# Side-chain swaps in a minibinder against Bacteroidota CcmA

The target was CcmA, an integral membrane protein from Bacteroidota involved in cell shape determination.

Target sequence: MRNSKSKSKSDHSIESQPIDTVIGTDILFKGDIRGESIIRVDGTVEGNLSLSKGIVVGEKAKVTGNLKSDRIIIYGSISGDIECKELNIKSSGTVNGNIQADNVEIEMGGKYNGNLSMQPSPPLHRQKTKKTAESNG

Starting 69-residue minibinder: SNYIRFSSDTPSLELQVDPAADGFDVRLRNKESDTQTLTLIRSDGEKEIIELEPGETIDLYVDLANDAQ

Predicted complex (target, then binder):
Amino acid sequence: MRNSKSKSKSDHSIESQPIDTVIGTDILFKGDIRGESIIRVDGTVEGNLSLSKGIVVGEKAKVTGNLKSDRIIIYGSISGDIECKELNIKSSGTVNGNIQADNVEIEMGGKYNGNLSMQPSPPLHRQKTKKTAESNG
Amino acid sequence: SNYIRFSSDTPSLELQVDPAADGFDVRLRNKESDTQTLTLIRSDGEKEIIELEPGETIDLYVDLANDAQ
């Protein structure tokens, strides 16, 4: 095995795990979906998705409504509220709405507009570190 | 791929993140009545702590190192 890690960049990603439900590209689904597994959405959803293990919103997907999961990965478009622990907005992803999450990552190219609410950080011995970074020698 | 990550103990911030040619244009607005603090972390590990007073709007440009040619 040569560059064994070159293709396994997603060994802990929800994208590499078994996905029990897929909403295909030409599908319009109206309603709520609840479960404890991972869903991939490549079509259009109007309604609420609550899938505890993961939600993957594909590049051509459009979701209007509330999303709740531990981990959400967005390549497509979301309009609505997101509640999760980990949110990843990929380079093609767009999110409009309120996010409640522990961590939010936006890949170069991604877009977000709305209200972000995050879990409180632990108190610390804060030192007044409001300086801009000085990079030149 | 390059990215930014947010970590914060503040309950609510208005946030607008728009792609730019070599990074992100970021607008932060504190709509709350108390000071809000947001930690912005770049993919190279560099951190910036941003403090917003009540009603303050901050515009910043996040330059991603591999695009600063």

The site spanned D102 to P120 of the target, where two strands flank a turn at M108–G110. The binder paired its first strand with target V104 and I106 through backbone hydrogen bonds, and its second with Y112, G114 and L116. All structures and changes in binding described here were predicted, not measured. Each step was compared with the baseline, the best design up to that point.

## Step 1: I4W, S8T and F24L

Together, I4W, S8T and F24L were predicted to be severely damaging. Binder I4 had bonded through its backbone to target I106, S8 had rested on M118, and F24 had covered I106, E107 and M108. The variant had no reliable pose. Tryptophan may have crowded the first strand, or leucine covered too little of the turn, but the effects could not be separated.

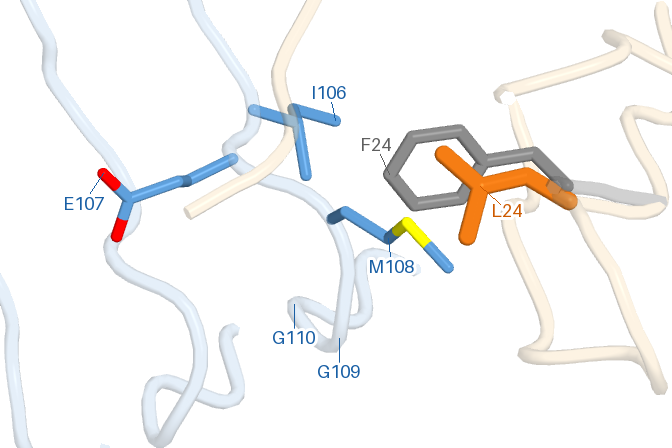
F24L laid onto the earlier pose, with the old side chain gray, the new one orange and target residues I106 to G110 blue. The close-ups each come from a single predicted structure, whose polar contacts are dashed; a bond that most other predictions lack is treated as absent in the text.

## Step 2: N2R, T10N and L15V

Predicted affinity rose with N2R, T10N and L15V. Binder R2 kept the backbone bond to target M108 and added packing against it, plausibly through arginine's long aliphatic stem. N10 formed a backbone bond with M118, which threonine had only grazed. V15, whose branched side chain suits a strand, preserved leucine's packing on Y112 and L116 and its bond to G114. No swap could be credited alone, and all three entered the baseline.

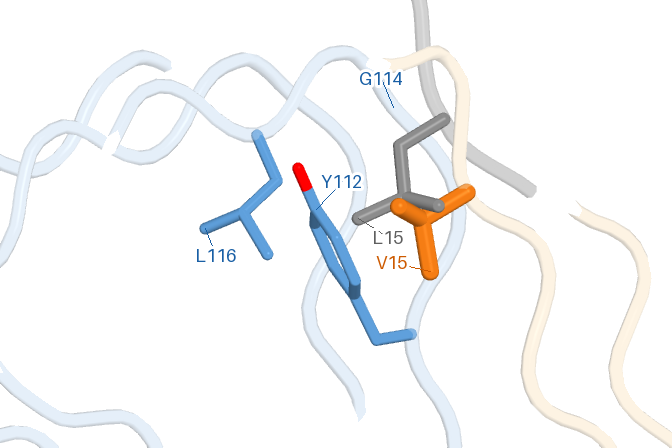
L15V beside target Y112, G114 and L116.

## Step 3: P11V

On its own, P11V was predicted to be advantageous. Proline and valine both packed on target M118 and bonded to its backbone, so the contacts did not explain the gain. Valine restores a backbone NH and favors an extended conformation, which may have steadied the beginning of the binder's second strand. The swap was carried forward.

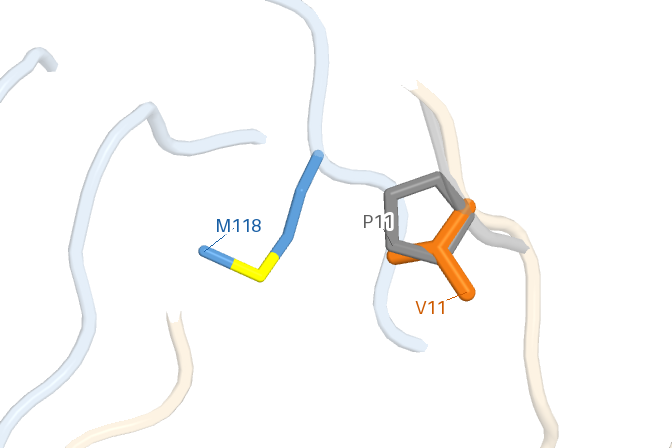
P11V next to target M118.

## Step 4: R2H, F6I and V11F

Computed binding went down with R2H, F6I and V11F. Binder H2 still engaged target M108, and I6 kept the backbone bond to V104 and the packing on L116 and M118. F11 even reached L116, while S12 gained a hydrogen bond to N115. These contacts gave no clear reason for the decline, although isoleucine may have filled the space less well than an aromatic ring. The baseline stayed unchanged.

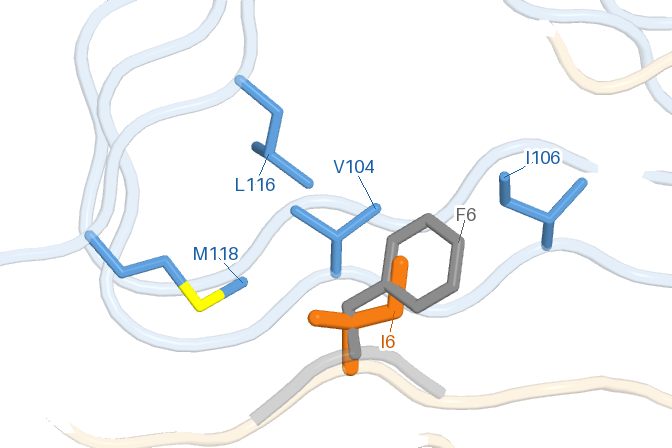
F6I among target V104, I106, L116 and M118.

## Step 5: I4Y, E14N and F24Y

The swaps I4Y, E14N and F24Y were expected to reduce affinity sharply. No dependable complex was modelled. Binder E14 had only brushed target G114 and N115, whereas I4 paired with I106 and F24 lay across I106 to M108. A bulky ring at position 4, or a hydroxyl at 24 facing nonpolar surface, was therefore a likelier cause.

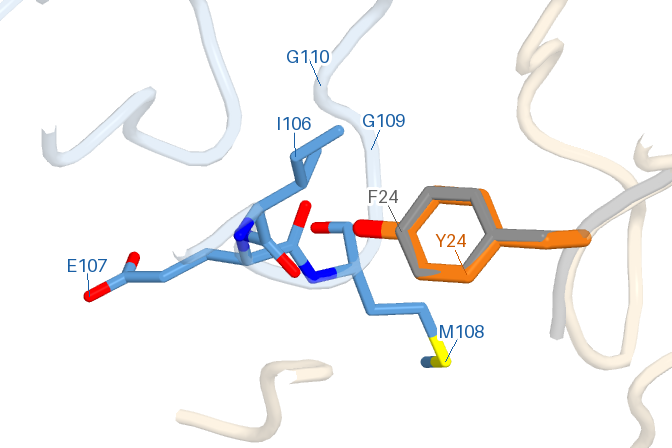
F24Y laid onto the earlier pose, near target I106, E107 and M108.

## Step 6: R5V, V15S and D22I

Predicted affinity fell steeply with R5V, V15S and D22I, and the binder's placement became uncertain. Valine could not reproduce the salt bridge from binder R5 to target E105, and serine offered little surface for Y112 and L116, on which V15 had packed. Either loss could have mattered. D22 had made only glancing contact with M108.

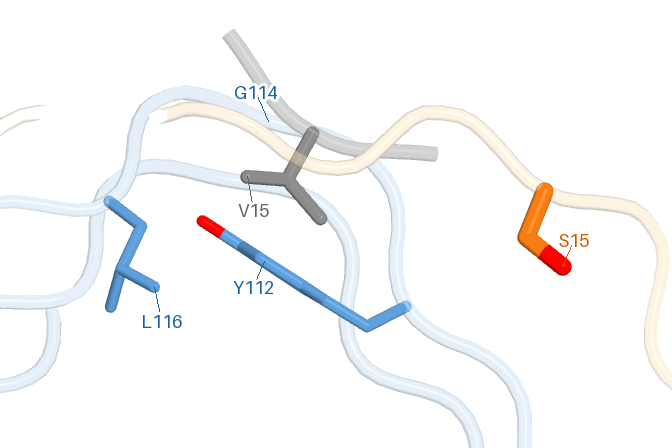
V15S superimposed on the earlier pose, beside target Y112, G114 and L116.

## Step 7: D9G, E14I and V15I

Combining D9G, E14I and V15I was predicted to be very harmful. Binder D9 had skimmed target M118 to P120, and E14 was similarly peripheral, while V15 sat against Y112 and L116. The variant gave no trustworthy pose. Since isoleucine adds just one carbon to valine, the earlier contacts did not readily explain so large a loss.

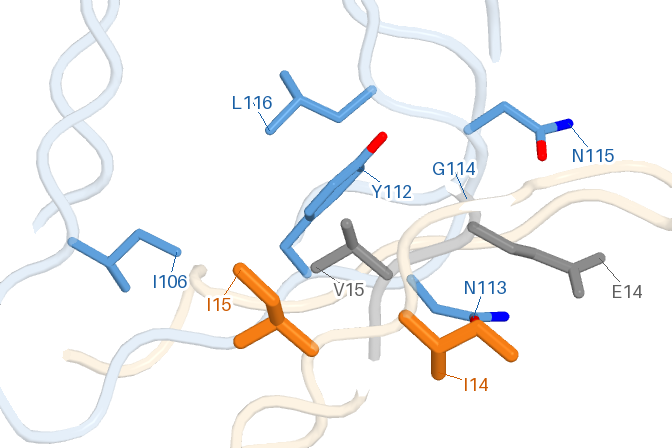
V15I and E14I laid onto the earlier pose, near target I106 and Y112 to L116.

## Step 8: S7D, E14K and V15L

With S7D, E14K and V15L, computed binding dropped a long way, leaving no credible complex. Leucine at binder position 15 had already packed on target Y112 and L116 in the starting design, so it was an unlikely sole cause. The new charges were also suspect: aspartate replaced a serine that hydrogen-bonded to target N103, and lysine reversed the charge beside G114 and N115.

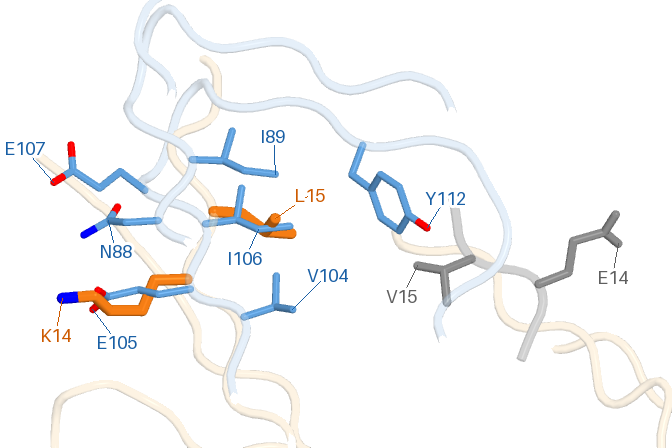
V15L and E14K laid onto the earlier pose, with target residues including V104, I106 and Y112.

## Step 9: L13I, V15K and V17F

A large loss of affinity was predicted for L13I, V15K and V17F. All three lay in the binder's second strand, at positions whose backbones had paired with target L116, G114 and Y112, respectively. No pose could be assigned with confidence. Lysine may have brought charge into nonpolar packing, and phenylalanine may have been too large where V17 met target I106.

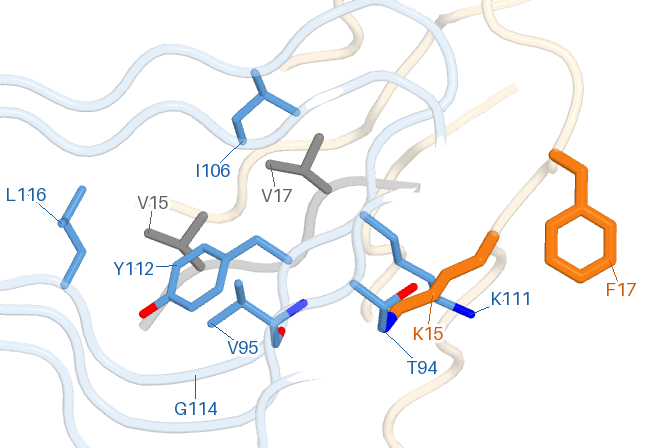
V17F and V15K superimposed on the earlier pose, near target I106, Y112, G114 and L116.

## Step 10: R5E, E14R and F24M

The set R5E, E14R and F24M was predicted to be highly damaging and yielded no convincing pose. Glutamate at binder position 5 would face target E105, exchanging a salt bridge for likely repulsion. Methionine removed the flat ring that had covered I106 to M108, and arginine reversed the charge at the lightly engaged position 14. Their separate contributions remained unknown.

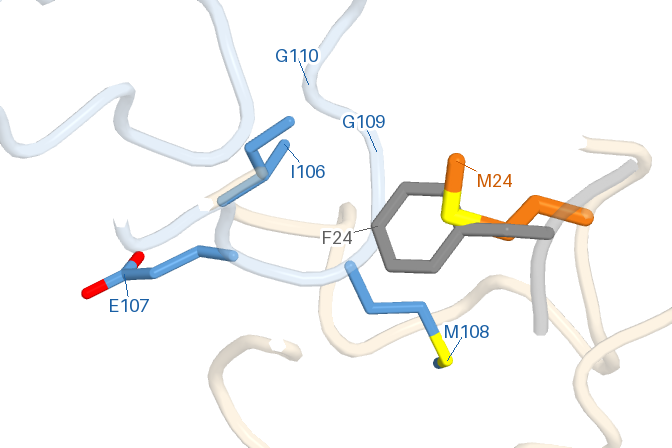
F24M laid onto the earlier pose, against target I106 to G110.

## Step 11: I4K, P19V and G23V

Affinity was expected to fall markedly with I4K, P19V and G23V. Binder I4 had paired with target I106, P19 had packed on G109 and K111, and G23 had lain at the fringe of M108. The variant's position was unresolved. Lysine may have suited the nonpolar surroundings of I106 poorly, while replacing proline and glycine could have reshaped the segment leading to binder F24.

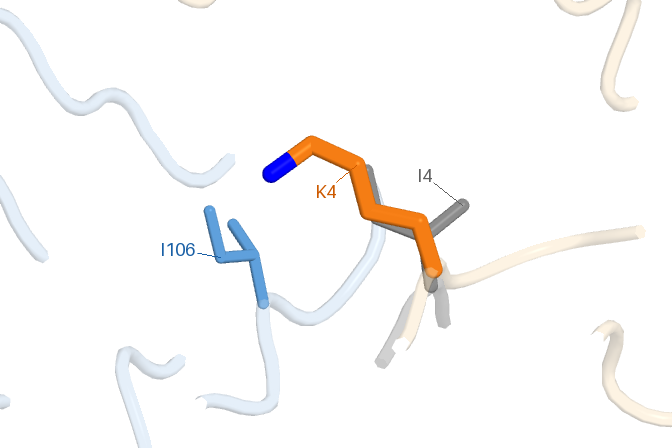
I4K placed on the earlier pose, beside target I106.

## Step 12: R2Y, S8V and V17A

Computed binding went far down after R2Y, S8V and V17A, with no reliable docking arrangement. Alanine would leave less side chain against target I106, on which binder V17 had packed, possibly loosening the neighboring backbone bond to Y112. Tyrosine also replaced the flexible arginine on M108, and valine introduced branching into the binder loop near M118.

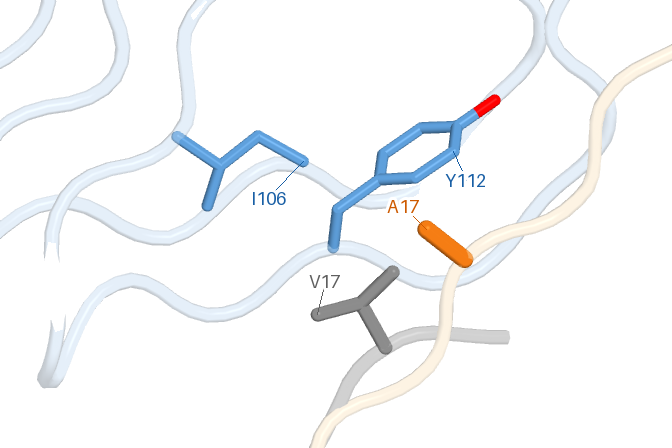
V17A with target I106 and Y112.

## Step 13: N10D, L13A and P19A

The swaps N10D, L13A and P19A were predicted to be tolerated, with essentially no net change. Binder A13 kept the backbone bond to target L116, suggesting that leucine's bulk was dispensable. D10 bonded to the M118 backbone, which N10 only grazed in this baseline's model, and S12 gained a bond to N115. A19 still packed on G109 but no longer on K111, which also lost its salt bridge with binder D18. None of the swaps was retained.

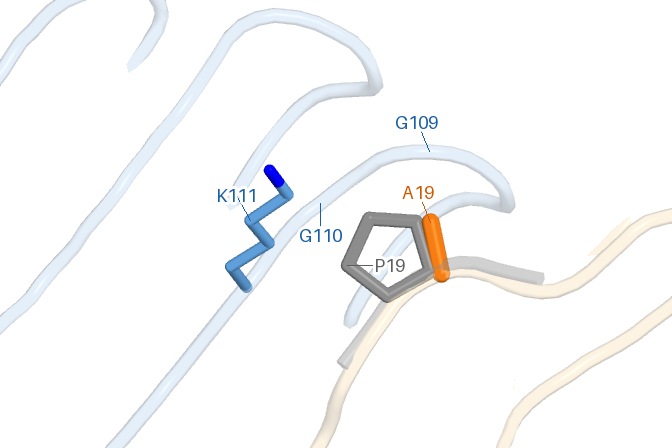
P19A beside target G109, G110 and K111.

## Step 14: L13P, Q16L and G23L

Introducing L13P, Q16L and G23L was expected to reduce affinity greatly. The model could not place the binder with confidence. Proline lacks a backbone NH and may have broken the pairing between binder position 13 and target L116. Q16 had only brushed Y112 and N113, and G23 had scarcely reached M108, though losing that glycine could also have strained the binder's loop.

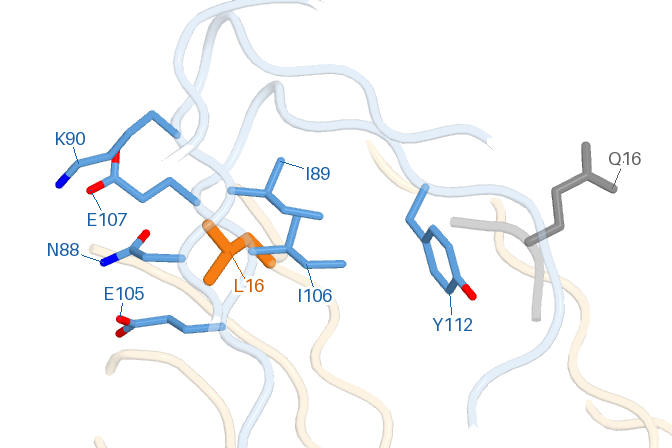
Q16L laid onto the earlier pose, with target residues including E105, I106, E107 and Y112.

## Step 15: F6M

By itself, F6M was predicted to be severely harmful. Binder F6 had bonded to the backbone of target V104 and packed on L116 and M118. Methionine made only faint contact with D102 to V104 and M118, and the pose shifted. The rigid ring apparently bridged the two target strands in a way that a slender, flexible side chain could not, even though both were hydrophobic.

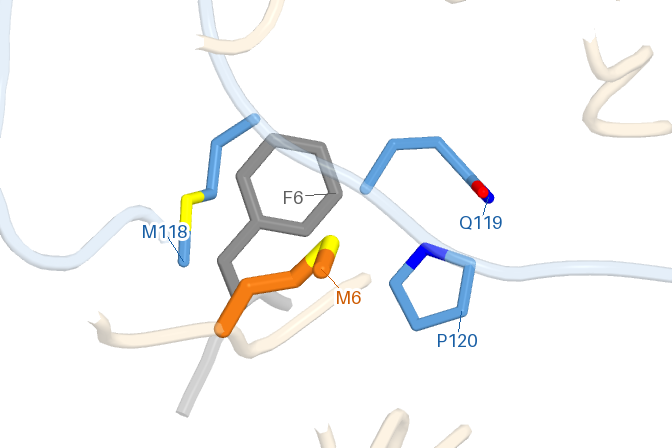
F6M with the old binder laid onto the new pose, near target M118, Q119 and P120.

## Step 16: S8G, D18V and I58V

Together, S8G, D18V and I58V were expected to enhance affinity. Binder position 8 still only grazed target M118, position 58 made no steady target contact before or after, and V18 gave up the salt bridge with K111. The contacts thus did not account for the gain. Glycine may have eased the binder's loop, or valine favored its second strand. All three swaps joined the baseline.

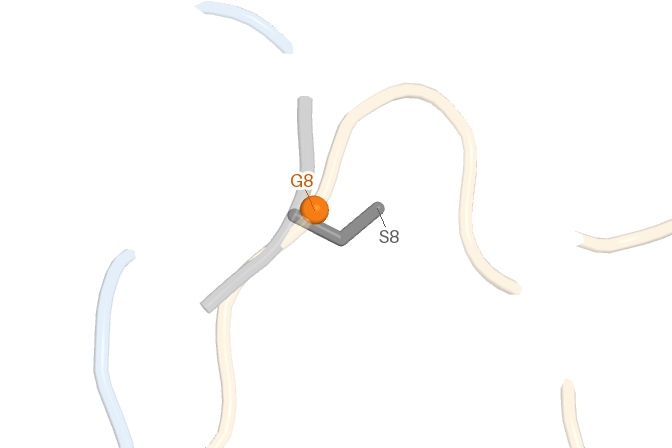
S8G with the old binder laid onto the new pose, where no target residue is close enough to be drawn.

## Step 17: L13K, L38M and D67Y

Predicted affinity fell heavily with L13K, L38M and D67Y. Binder K13 kept the backbone bond to target L116, M38 brushed L116 where leucine had brushed both L116 and M118, and position 67 remained without steady target contact. Such small differences did not explain the loss. A charge near L116 or disturbed packing within the binder was possible. The baseline was kept.

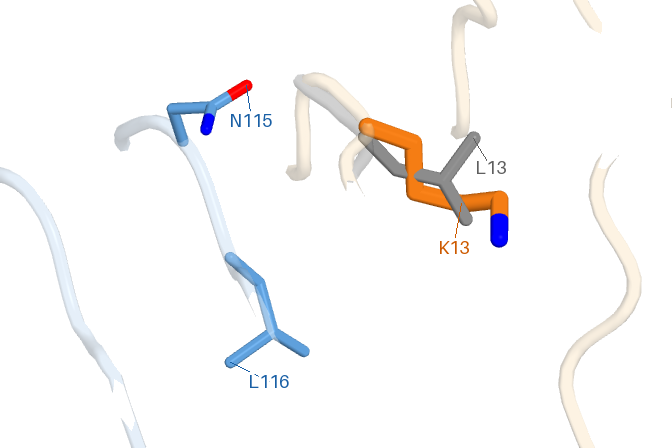
L13K with the old binder laid onto the new pose, beside target N115 and L116.

## Step 18: I4M, V11F and V15T

The combination of I4M, V11F and V15T was predicted to be harmless but brought no clear benefit. Binder M4 kept the backbone bond to target I106. T15, similar in shape to valine, still engaged Y112 and G114 but lost L116, which F11 now reached. Binder F6 lost its packing on M118, while S12 and E14 gained bonds to N115 and V17 packed on Y112. Gains and losses may have balanced, and the swaps were not adopted.

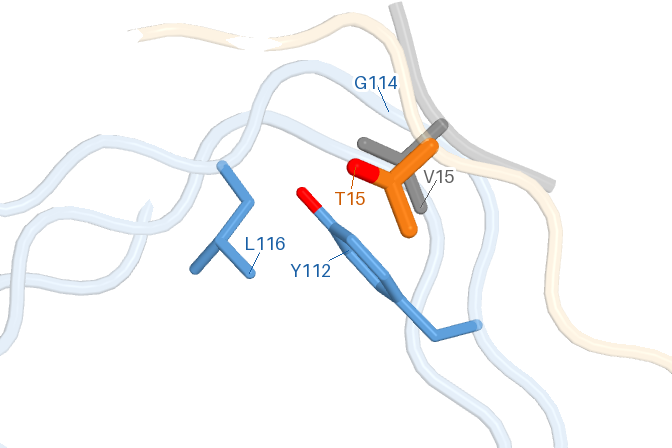
V15T beside target Y112, G114 and L116.

## The resulting design

The best design came from step 16 and carried N2R, S8G, T10N, P11V, L15V, D18V and I58V. It was predicted to bind far better than the starting design, with a confidently modelled interface.

Final sequence: SRYIRFSGDNVSLEVQVVPAADGFDVRLRNKESDTQTLTLIRSDGEKEIIELEPGETVDLYVDLANDAQ

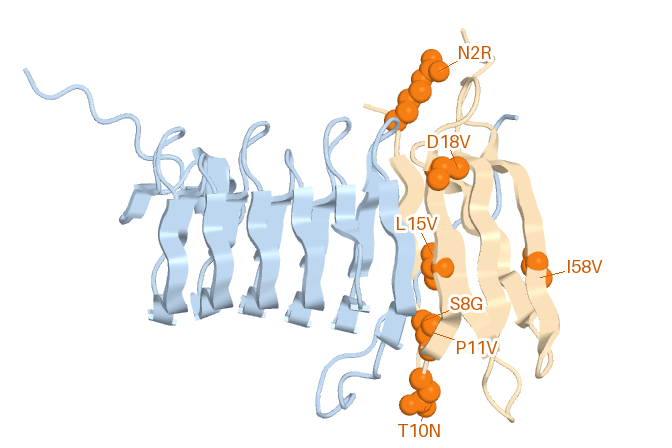
The final complex, with the target pale blue, the binder pale orange and side chains that differ from the start as orange spheres.

## What the target wants from a binder

The predictions favored backbone pairing along both target strands. Binder positions 2, 4 and 6 paired with target M108, I106 and V104, while positions 10 and 11 bonded to M118, and 13, 15 and 17 to L116, G114 and Y112.

The clearest side-chain preferences came from single swaps: phenylalanine over methionine at binder position 6, against target V104, L116 and M118, and valine over proline at 11. Grouped swaps gave weaker support for an arginine at 2 on target M108, isoleucine or methionine at 4, and an arginine at 5 opposite E105. They also pointed to compact, branched residues at 15 and 17 and phenylalanine at 24, across I106 to M108. Position 13 accepted alanine, and the salt bridge to target K111 appeared dispensable.

Besides F6M, the predictions argued against proline at binder position 13, lysine at 4, 13 or 15, large rings at 4 or 17, and acid opposite target E105. Each of these appeared only alongside other swaps, so they remained cautions rather than isolated effects.